Student: The target is 50S ribosomal protein L25 from Staphylococcus aureus.

Target sequence: MASLKSIIRQGKQTRSDLKQLRKSGKVPAVVYGYGTKNVSVKVDEVEFIKVIREVGRNGVIELGVGSKTIKVMVADYQFDPLKNQITHIDFLAINMSEDVLLKYQFN

Starting minibinder: PSPEEEREVARLKAEIRELVRRLQPFREGESARILLVNGFQALEQPDPNSRYARIVVRKLRRMLREAEAAAQ

Predicted complex (target, then binder):
Amino acid sequence: MASLKSIIRQGKQTRSDLKQLRKSGKVPAVVYGYGTKNVSVKVDEVEFIKVIREVGRNGVIELGVGSKTIKVMVADYQFDPLKNQITHIDFLAINMSEDVLLKYQFN
Amino acid sequence: PSPEEEREVARLKAEIRELVRRLQPFREGESARILLVNGFQALEQPDPNSRYARIVVRKLRRMLREAEAAAQ
């Protein structure tokens, strides 16, 4: 498990805003899933690559979002080969409790 | 939620059920087990839109593809 910091992106953002964000070495991302509303964030691209190299594509990441952390997996990311950069990340917020498995053990 | 959204959620949950079934043999893997928990969780959630189900389907498809490839 590895940690990754993020910064919440507030308000509506234009294509130009996202382009500028990527120019500064950040990647726009969305966190969606268990226990969270749709949260738009940005992460440092170099740090994201380090995290993926450390825990793998399917590893659990502790994502810092505001004053709290959210456990996530990378569901998908998009890559622009012309600019050689990651352009968007989808994070799946996950439940680490196995209580739900008790309902499905006998199915 | 619109009737179209409800149909899309139902379709996605049906796909989640099938993908979870196919991932079950790989449950000894830590990541696969965590994703199984979250697949079942998505089936239990009364989600009024398709975004949660869709992201779960996307992750299940990818992990299953990787797991089945590694088993060869």
């Amino acid at each position: 498990m590895a940690s990754l910091k993020s910064i919440i992106r507030q308000g509506k953002q234009t294509r130009s805003d996202l382009k500028q964000l990527r120019k500064s070495g950040k990647v726009p991302a969305v966190v969606y899933g268990y226990g969270t509303k749709n949260v738009s964030v940005k992460v440092d691209e170099v740090e994201f690559i380090k995290v993926i190299r450390e825990v793998g594509r399917n590893g659990v990441i502790e994502l810092g979002v505001g004053s709290k952390t959210i456990k996530v997996m990378v569901a998908d990311y998009q890559f622009d080969p012309l600019k050689n950069q990651i352009t968007h990340i989808d994070f799946l917020a996950i439940n680490m409790s196995e209580d739900v498995l008790l309902k499905y053990q006998f199915n | 939620p619109s009737p179209e959204e409800e149909r899309e959620v139902a379709r996605l949950k049906a796909e989640i059920r099938e993908l979870v079934r196919r991932l079950q043999p790989f449950r000894e893997g830590e990541s696969a087990r965590i994703l199984l928990v979250n697949g079942f969780q998505a089936l239990e959630q009364p989600d009024p839109n398709s975004r949660y189900a869709r992201i779960v389907v996307r992750k299940l498809r990818r992990m299953l593809r990787e797991a089945e490839a590694a088993a060869q």

Tutor: Every structure and binding outcome here is a prediction from a modelled interface, not a measurement.

Student: The first mutant is S31->T, in the binder's second helix. The serine touches the target's N58 and hydrogen bonds to its backbone. Is predicted affinity enhanced?

Tutor: No, diminished, so the starting design remains the parent sequence. Threonine rests against the target's M73 and loses the bond to N58. It still has a hydroxyl, but its extra methyl may make that group harder to position.

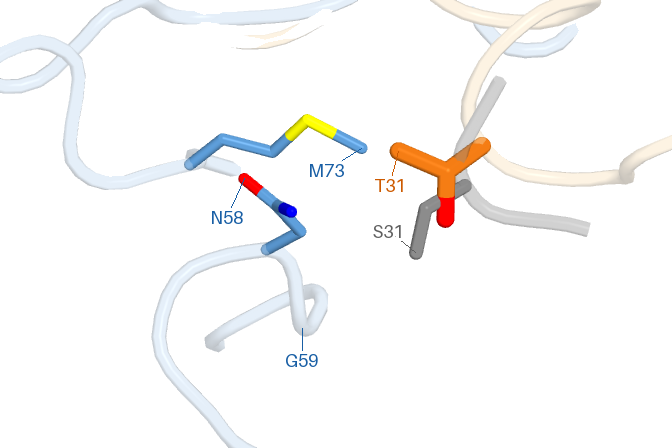
S31->T near the target's N58 and M73, with the old side chain gray, the new one orange and target residues blue. The close-ups each come from a single predicted structure, whose polar contacts are dashed; the text follows the consensus of the predictions, so the two can differ.

Student: I55, in the third helix, lies against the target's strand residues A75 and L92. Would I55->Y be a step backward?

Tutor: Yes, predicted binding worsens. Tyrosine reaches the target's Y32, D90, F91 and L92, but leaves A75, and the binder's K59 loses touch with L92. A compact aliphatic side chain seems to fit this surface better than a broad ring.

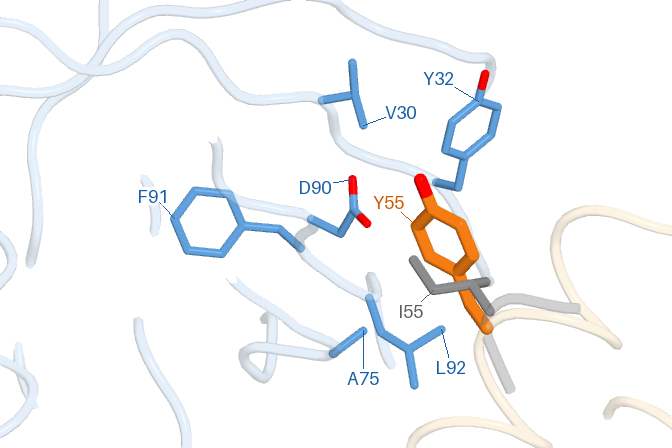
I55->Y among the target's Y32, A75, D90, F91 and L92.

Student: The binder's R58, also in the third helix, touches the target's D76 and forms a salt bridge with D90. What is the net effect of R58->T?

Tutor: No net effect is predicted, so the arginine stays. Threonine still meets D76, and the lost bridge apparently matters little, as is common when water competes for the charges.

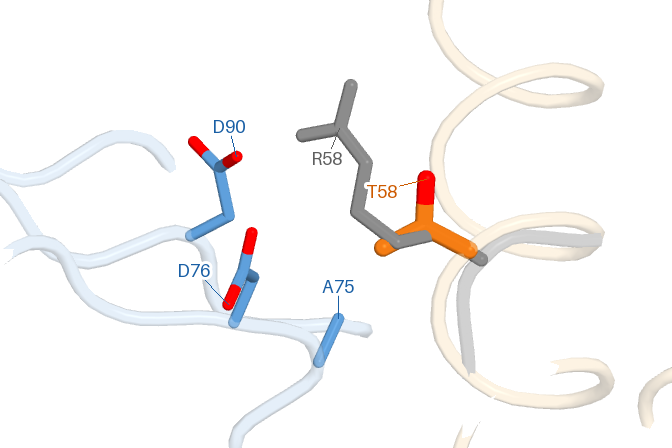
R58->T beside the target's D76 and D90.

Student: Nearby, V56 contacts the target's L92. How would V56->Y change the interaction?

Tutor: It likely wouldn't change it. Tyrosine meets the same leucine, while contacts elsewhere are traded, some gained and some lost. The ring seems to be accommodated without adding anything useful, and we keep valine.

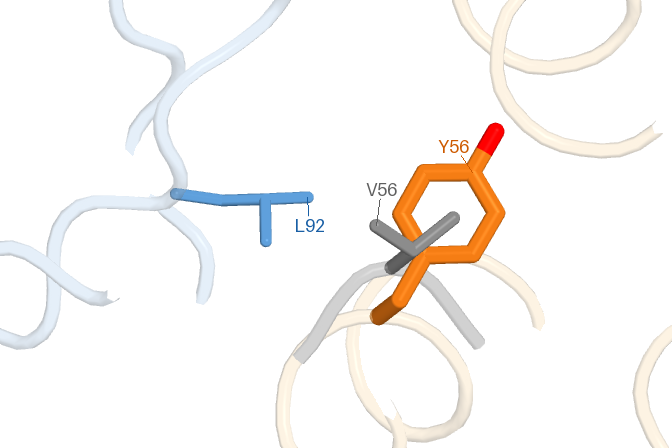
V56->Y next to the target's L92.

Student: N49 sits in a binder loop, with no lasting target contact. Does N49->M enhance affinity?

Tutor: No, predicted affinity is comparable. Methionine finds no steady partner either, and a hydrophobic side chain has little to offer without a surface to cover. The parent sequence is unchanged.

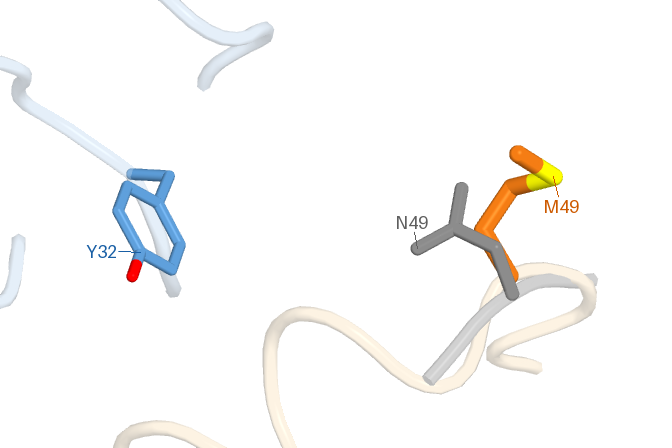
N49->M with the target's Y32.

Student: M63, in the third helix, leans on the target's N58. Would M63->P set the binder back?

Tutor: Yes, predicted binding worsens sharply, and no reliable bound arrangement emerges. Proline lacks the backbone NH that a helix needs, so it probably distorts this stretch. That says little about the value of methionine itself.

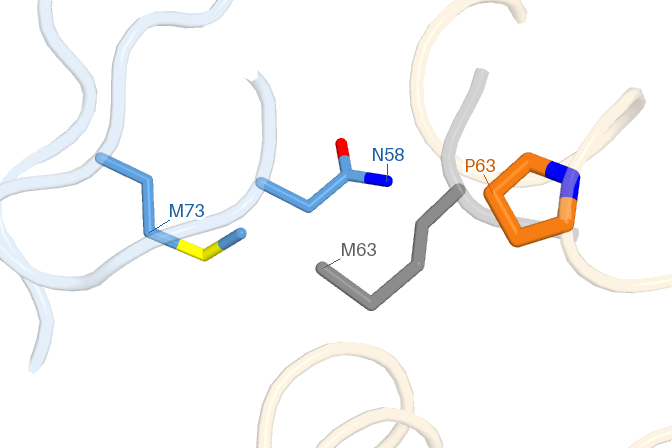
M63->P near the target's N58 and M73.

Student: The binder's E44, in the second helix, forms a salt bridge with the target's K103 and a hydrogen bond to Y104. What is the net effect of E44->N?

Tutor: A net loss in predicted binding. Asparagine touches Y104 but makes neither polar interaction. Being shorter and neutral, it presumably lacks the reach and charge that suit this target helix.

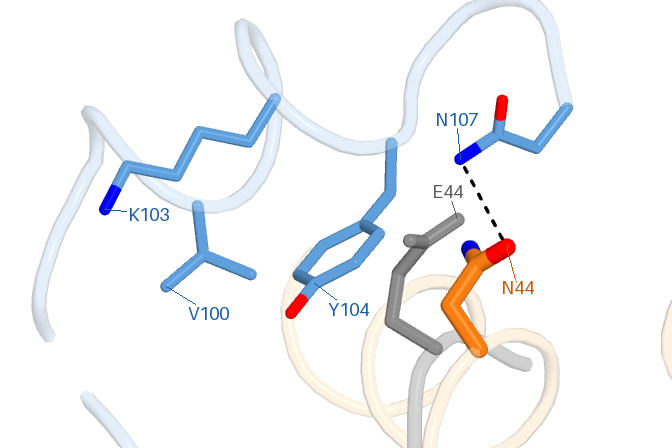
E44->N facing the target's V100, K103 and Y104.

Student: The binder's N38, in the second helix, nestles against the target's loop residues I94 and N95, hydrogen bonding to the backbone of N95. How would N38->D change the interaction?

Tutor: It is predicted to weaken it greatly, leaving no dependable model of the complex. Aspartate has nearly the same shape, but it carries a charge and cannot donate a side-chain hydrogen bond. The site may need that neutral amide.

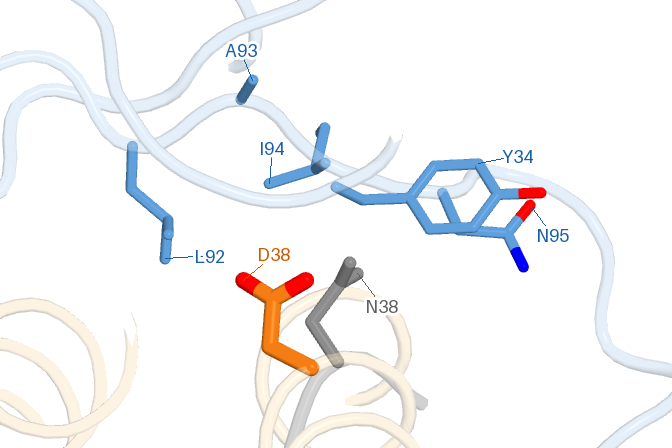
N38->D laid onto the parent sequence's pose, by the target's I94 and N95.

Student: F40, on the same helix, covers the target's V100, L101 and Y104. Does F40->A improve affinity?

Tutor: No, it is comparable in the prediction, although alanine only grazes Y104. The binder's V37 picks up contact with Y104, which may compensate. Phenylalanine stays, but it looks less essential than its contacts suggest.

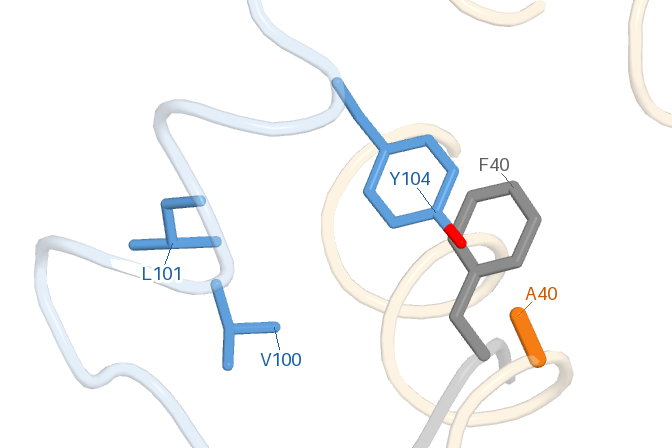
F40->A opposite the target's V100, L101 and Y104.

Student: Back at the binder's N38, with its bond to the target's N95 backbone, would N38->Y be a step backward?

Tutor: Yes, a large one in predicted binding. Tyrosine hydrogen bonds to the backbones of the target's M73 and L92, but the binder settles differently, losing the N95 bond and the hold of its S31 on the target's N58. The ring probably cannot fit where the small amide sits, and its new bonds do not repay the disruption.

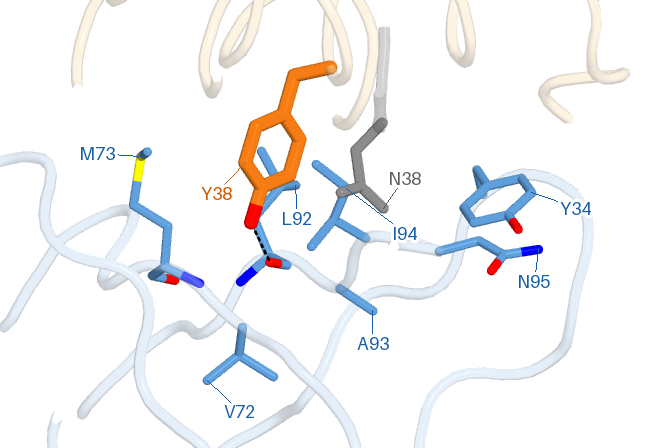
N38->Y among the target's M73, L92, A93, I94 and N95.

Student: R51, in the third helix, rests on the target's Y32. What is the net effect of R51->K?

Tutor: None is predicted. Lysine keeps that contact, so either long, positive side chain seems able to lie along the ring. We keep arginine.

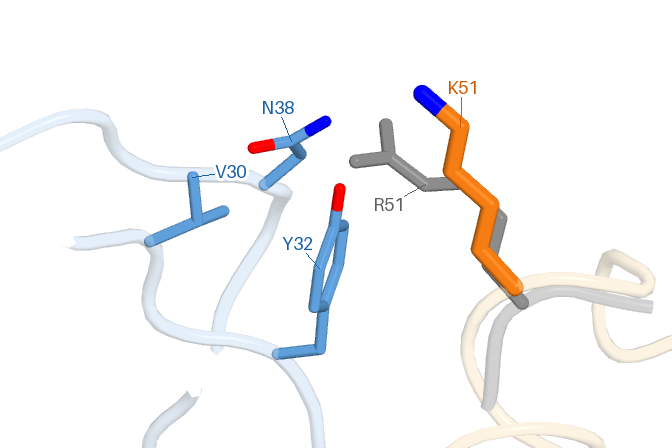
R51->K near the target's V30 and Y32.

Student: Q45, in the loop after the second helix, has no steady partner on the target. How would Q45->K change the interaction?

Tutor: It is predicted to strengthen it, and this mutant becomes the parent sequence. Lysine lies against the target's Y34, which also gains a hydrogen bond from the binder's P46 backbone and contact with its Y52. The long side chain may help settle the loop against that ring. Meanwhile the binder's R33 loses its salt bridge to the target's E98, evidently an affordable loss.

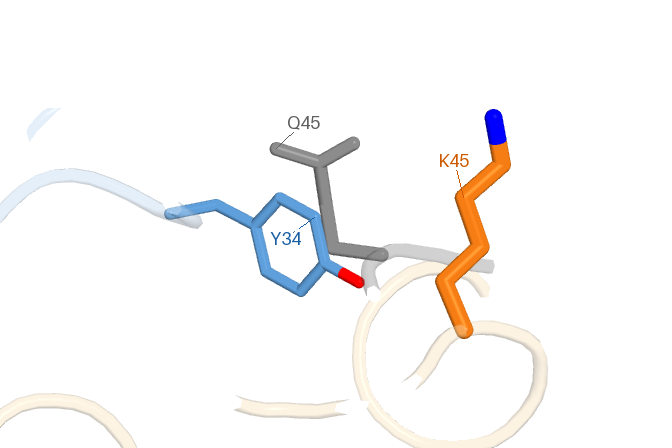
Q45->K beside the target's Y34.

Student: In this parent sequence, N38 still meets the target's I94 and bonds to the N95 backbone. Does N38->L enhance affinity?

Tutor: No, predicted affinity is greatly diminished. Leucine touches the target's L92 and I94 but cannot make the hydrogen bond, and the binder's S31 again lets go of the target's N58. Charged, aromatic and aliphatic replacements all fare badly, suggesting that both asparagine's size and its amide matter.

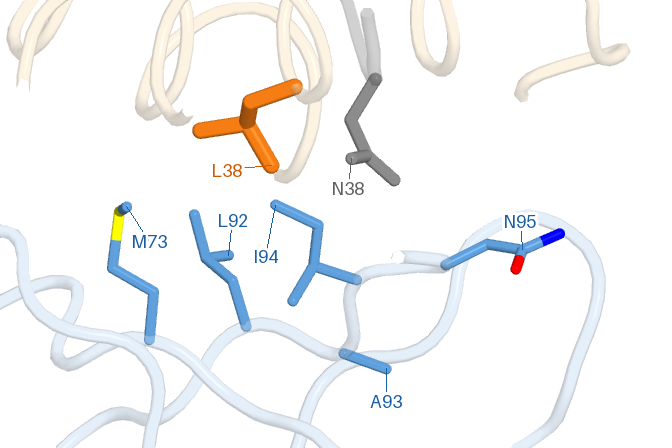
N38->L by the target's L92, I94 and N95.

Student: Y52, in the third helix, contacts the target's G33, Y34 and L92. Would Y52->W be a step backward?

Tutor: Yes, modelled binding worsens. Tryptophan retains only G33, and the binder's K45 and P46 also come away from Y34. The larger ring system probably sits awkwardly here and disturbs the neighbouring loop.

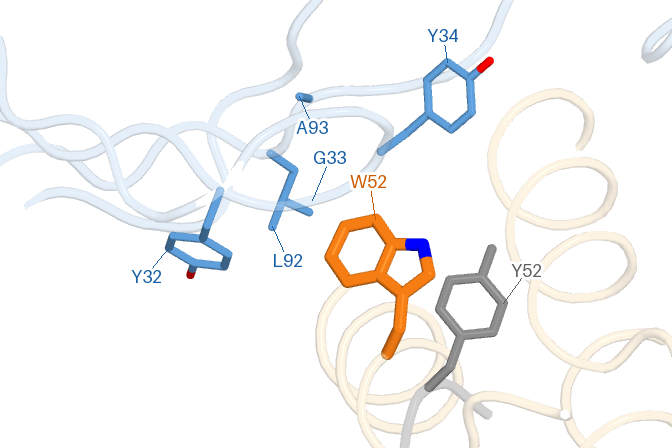
Y52->W near the target's G33, Y34 and L92, with the old binder laid onto the new pose.

Student: Q24, in the first helix, makes no consistent target contact. What is the net effect of Q24->M?

Tutor: No net effect on predicted binding, so glutamine stays. Methionine reaches the target's F106, and the binder's R27 bonds to the backbone of N107. These residues form the very end of the target chain, which may be too mobile to offer much grip.

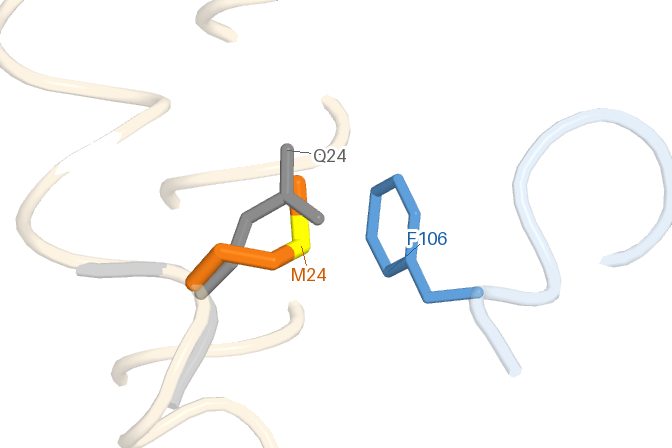
Q24->M next to the target's F106.

Student: The binder's I34, in the second helix, sits against the target's M73 and M96. How would I34->M change the interaction?

Tutor: It would weaken it greatly, by the prediction. Methionine keeps M96 and reaches the target's V60 and I94, but leaves M73. The binder's N38 also exchanges its bond to the N95 backbone for one to A93. Branched isoleucine may hold the helix in the right register, where the longer, flexible chain lets it slip.

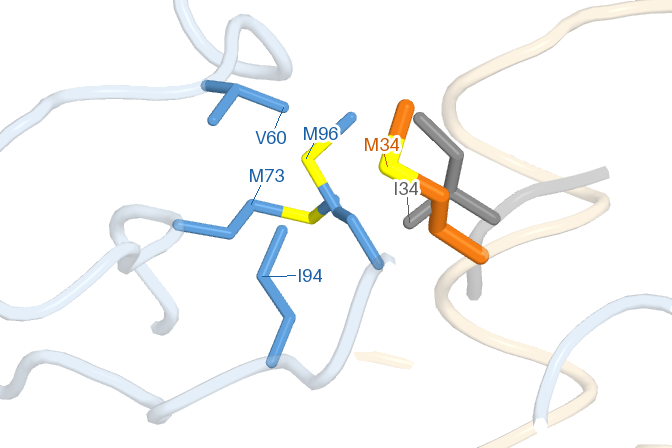
I34->M among the target's V60, M73, I94 and M96.

Student: The binder's loop residue K45 lies along the target's Y34. Does K45->I raise affinity?

Tutor: No, predicted affinity falls a long way. Isoleucine hardly reaches Y34, the P46 backbone bond to it disappears, and the binder's V56 leaves the target's L92. A long, flexible, polar side chain may suit this loop better than a branched hydrophobic one.

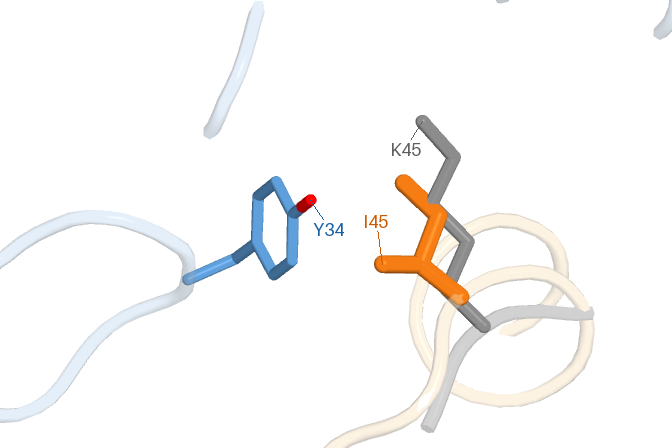
K45->I beside the target's Y34.

Student: The binder's R33, in the second helix, has no steady target contact in the parent sequence. Would R33->N be a step backward?

Tutor: No, a predicted step forward, and this mutant becomes the parent sequence. Asparagine has no steady partner either. Elsewhere, the binder's I34, L35 and Y52 gain contact with the target's I94, M73 and Y32 respectively, while its K45, P46 and Y52 part from Y34. The helix may seat better without the arginine, but the contacts do not clearly explain the gain.

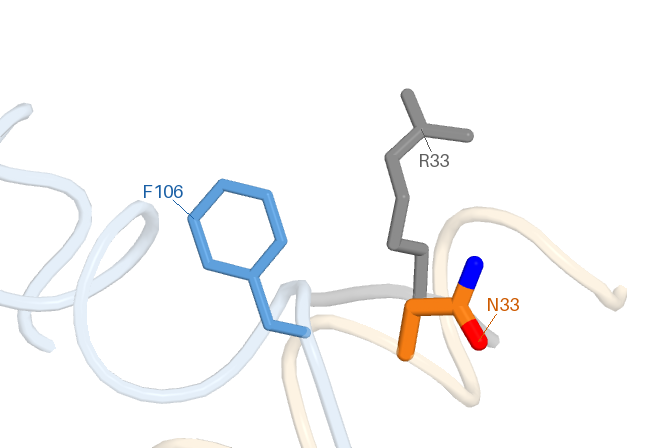
R33->N with the target's F106.

Student: L35, in the second helix, now touches the target's M73. What is the net effect of L35->P?

Tutor: A large net loss in predicted binding, with no trustworthy placement on the target. Proline probably kinks the helix that carries the binder's I34 and N38, besides removing the leucine contact.

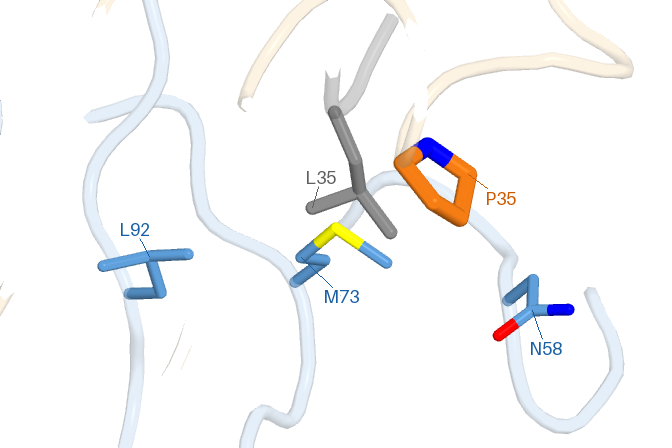
L35->P near the target's N58, M73 and L92.

Student: Which design comes out best overall?

Tutor: The one carrying R33->N/Q45->K. Its modelled interface is confident, and it is predicted to bind far better than the start.

Final sequence: PSPEEEREVARLKAEIRELVRRLQPFREGESANILLVNGFQALEKPDPNSRYARIVVRKLRRMLREAEAAAQ

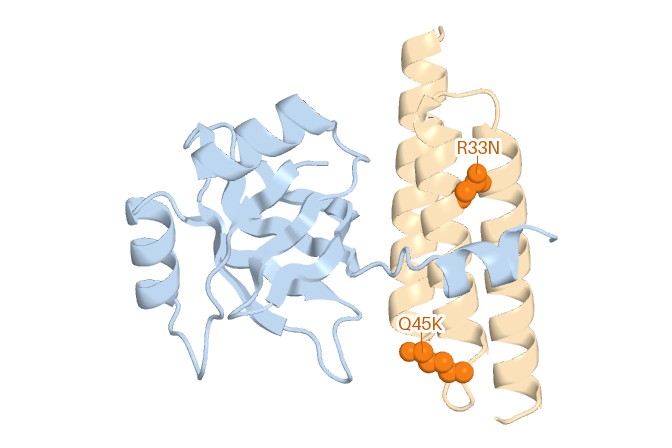
The whole final complex, with the target pale blue, the binder pale orange and the side chains that differ from the start as orange spheres.

Student: What does this target want from a binder?

Tutor: The predictions favor intact second and third helices laid across the target's strands, loops and short helix. In the binder's second helix, they favor asparagine at 38 for the target's N95 backbone, branched isoleucine at 34 against M73, I94 and M96, serine at 31 for the N58 backbone, and glutamate at 44 reaching Y104. In the third helix, they favor tyrosine at 52 and compact isoleucine at 55, both against the target's Y32 and L92. The binder's K59, R62 and E66 add polar contacts, though no mutant tests them.

Lysine at binder position 45 and asparagine at 33 are also favored, though the lysine's contact with the target's Y34 does not persist and the asparagine's benefit looks indirect. Positions 24, 40, 49, 51, 56 and 58 tolerate the edits tried, without gain.

The predictions argue against proline within the contacting helices, larger rings at 52 and 55, methionine at 34, isoleucine at 45, and giving up the hydrogen bonds at 31, 38 or 44, even for a similar-looking residue.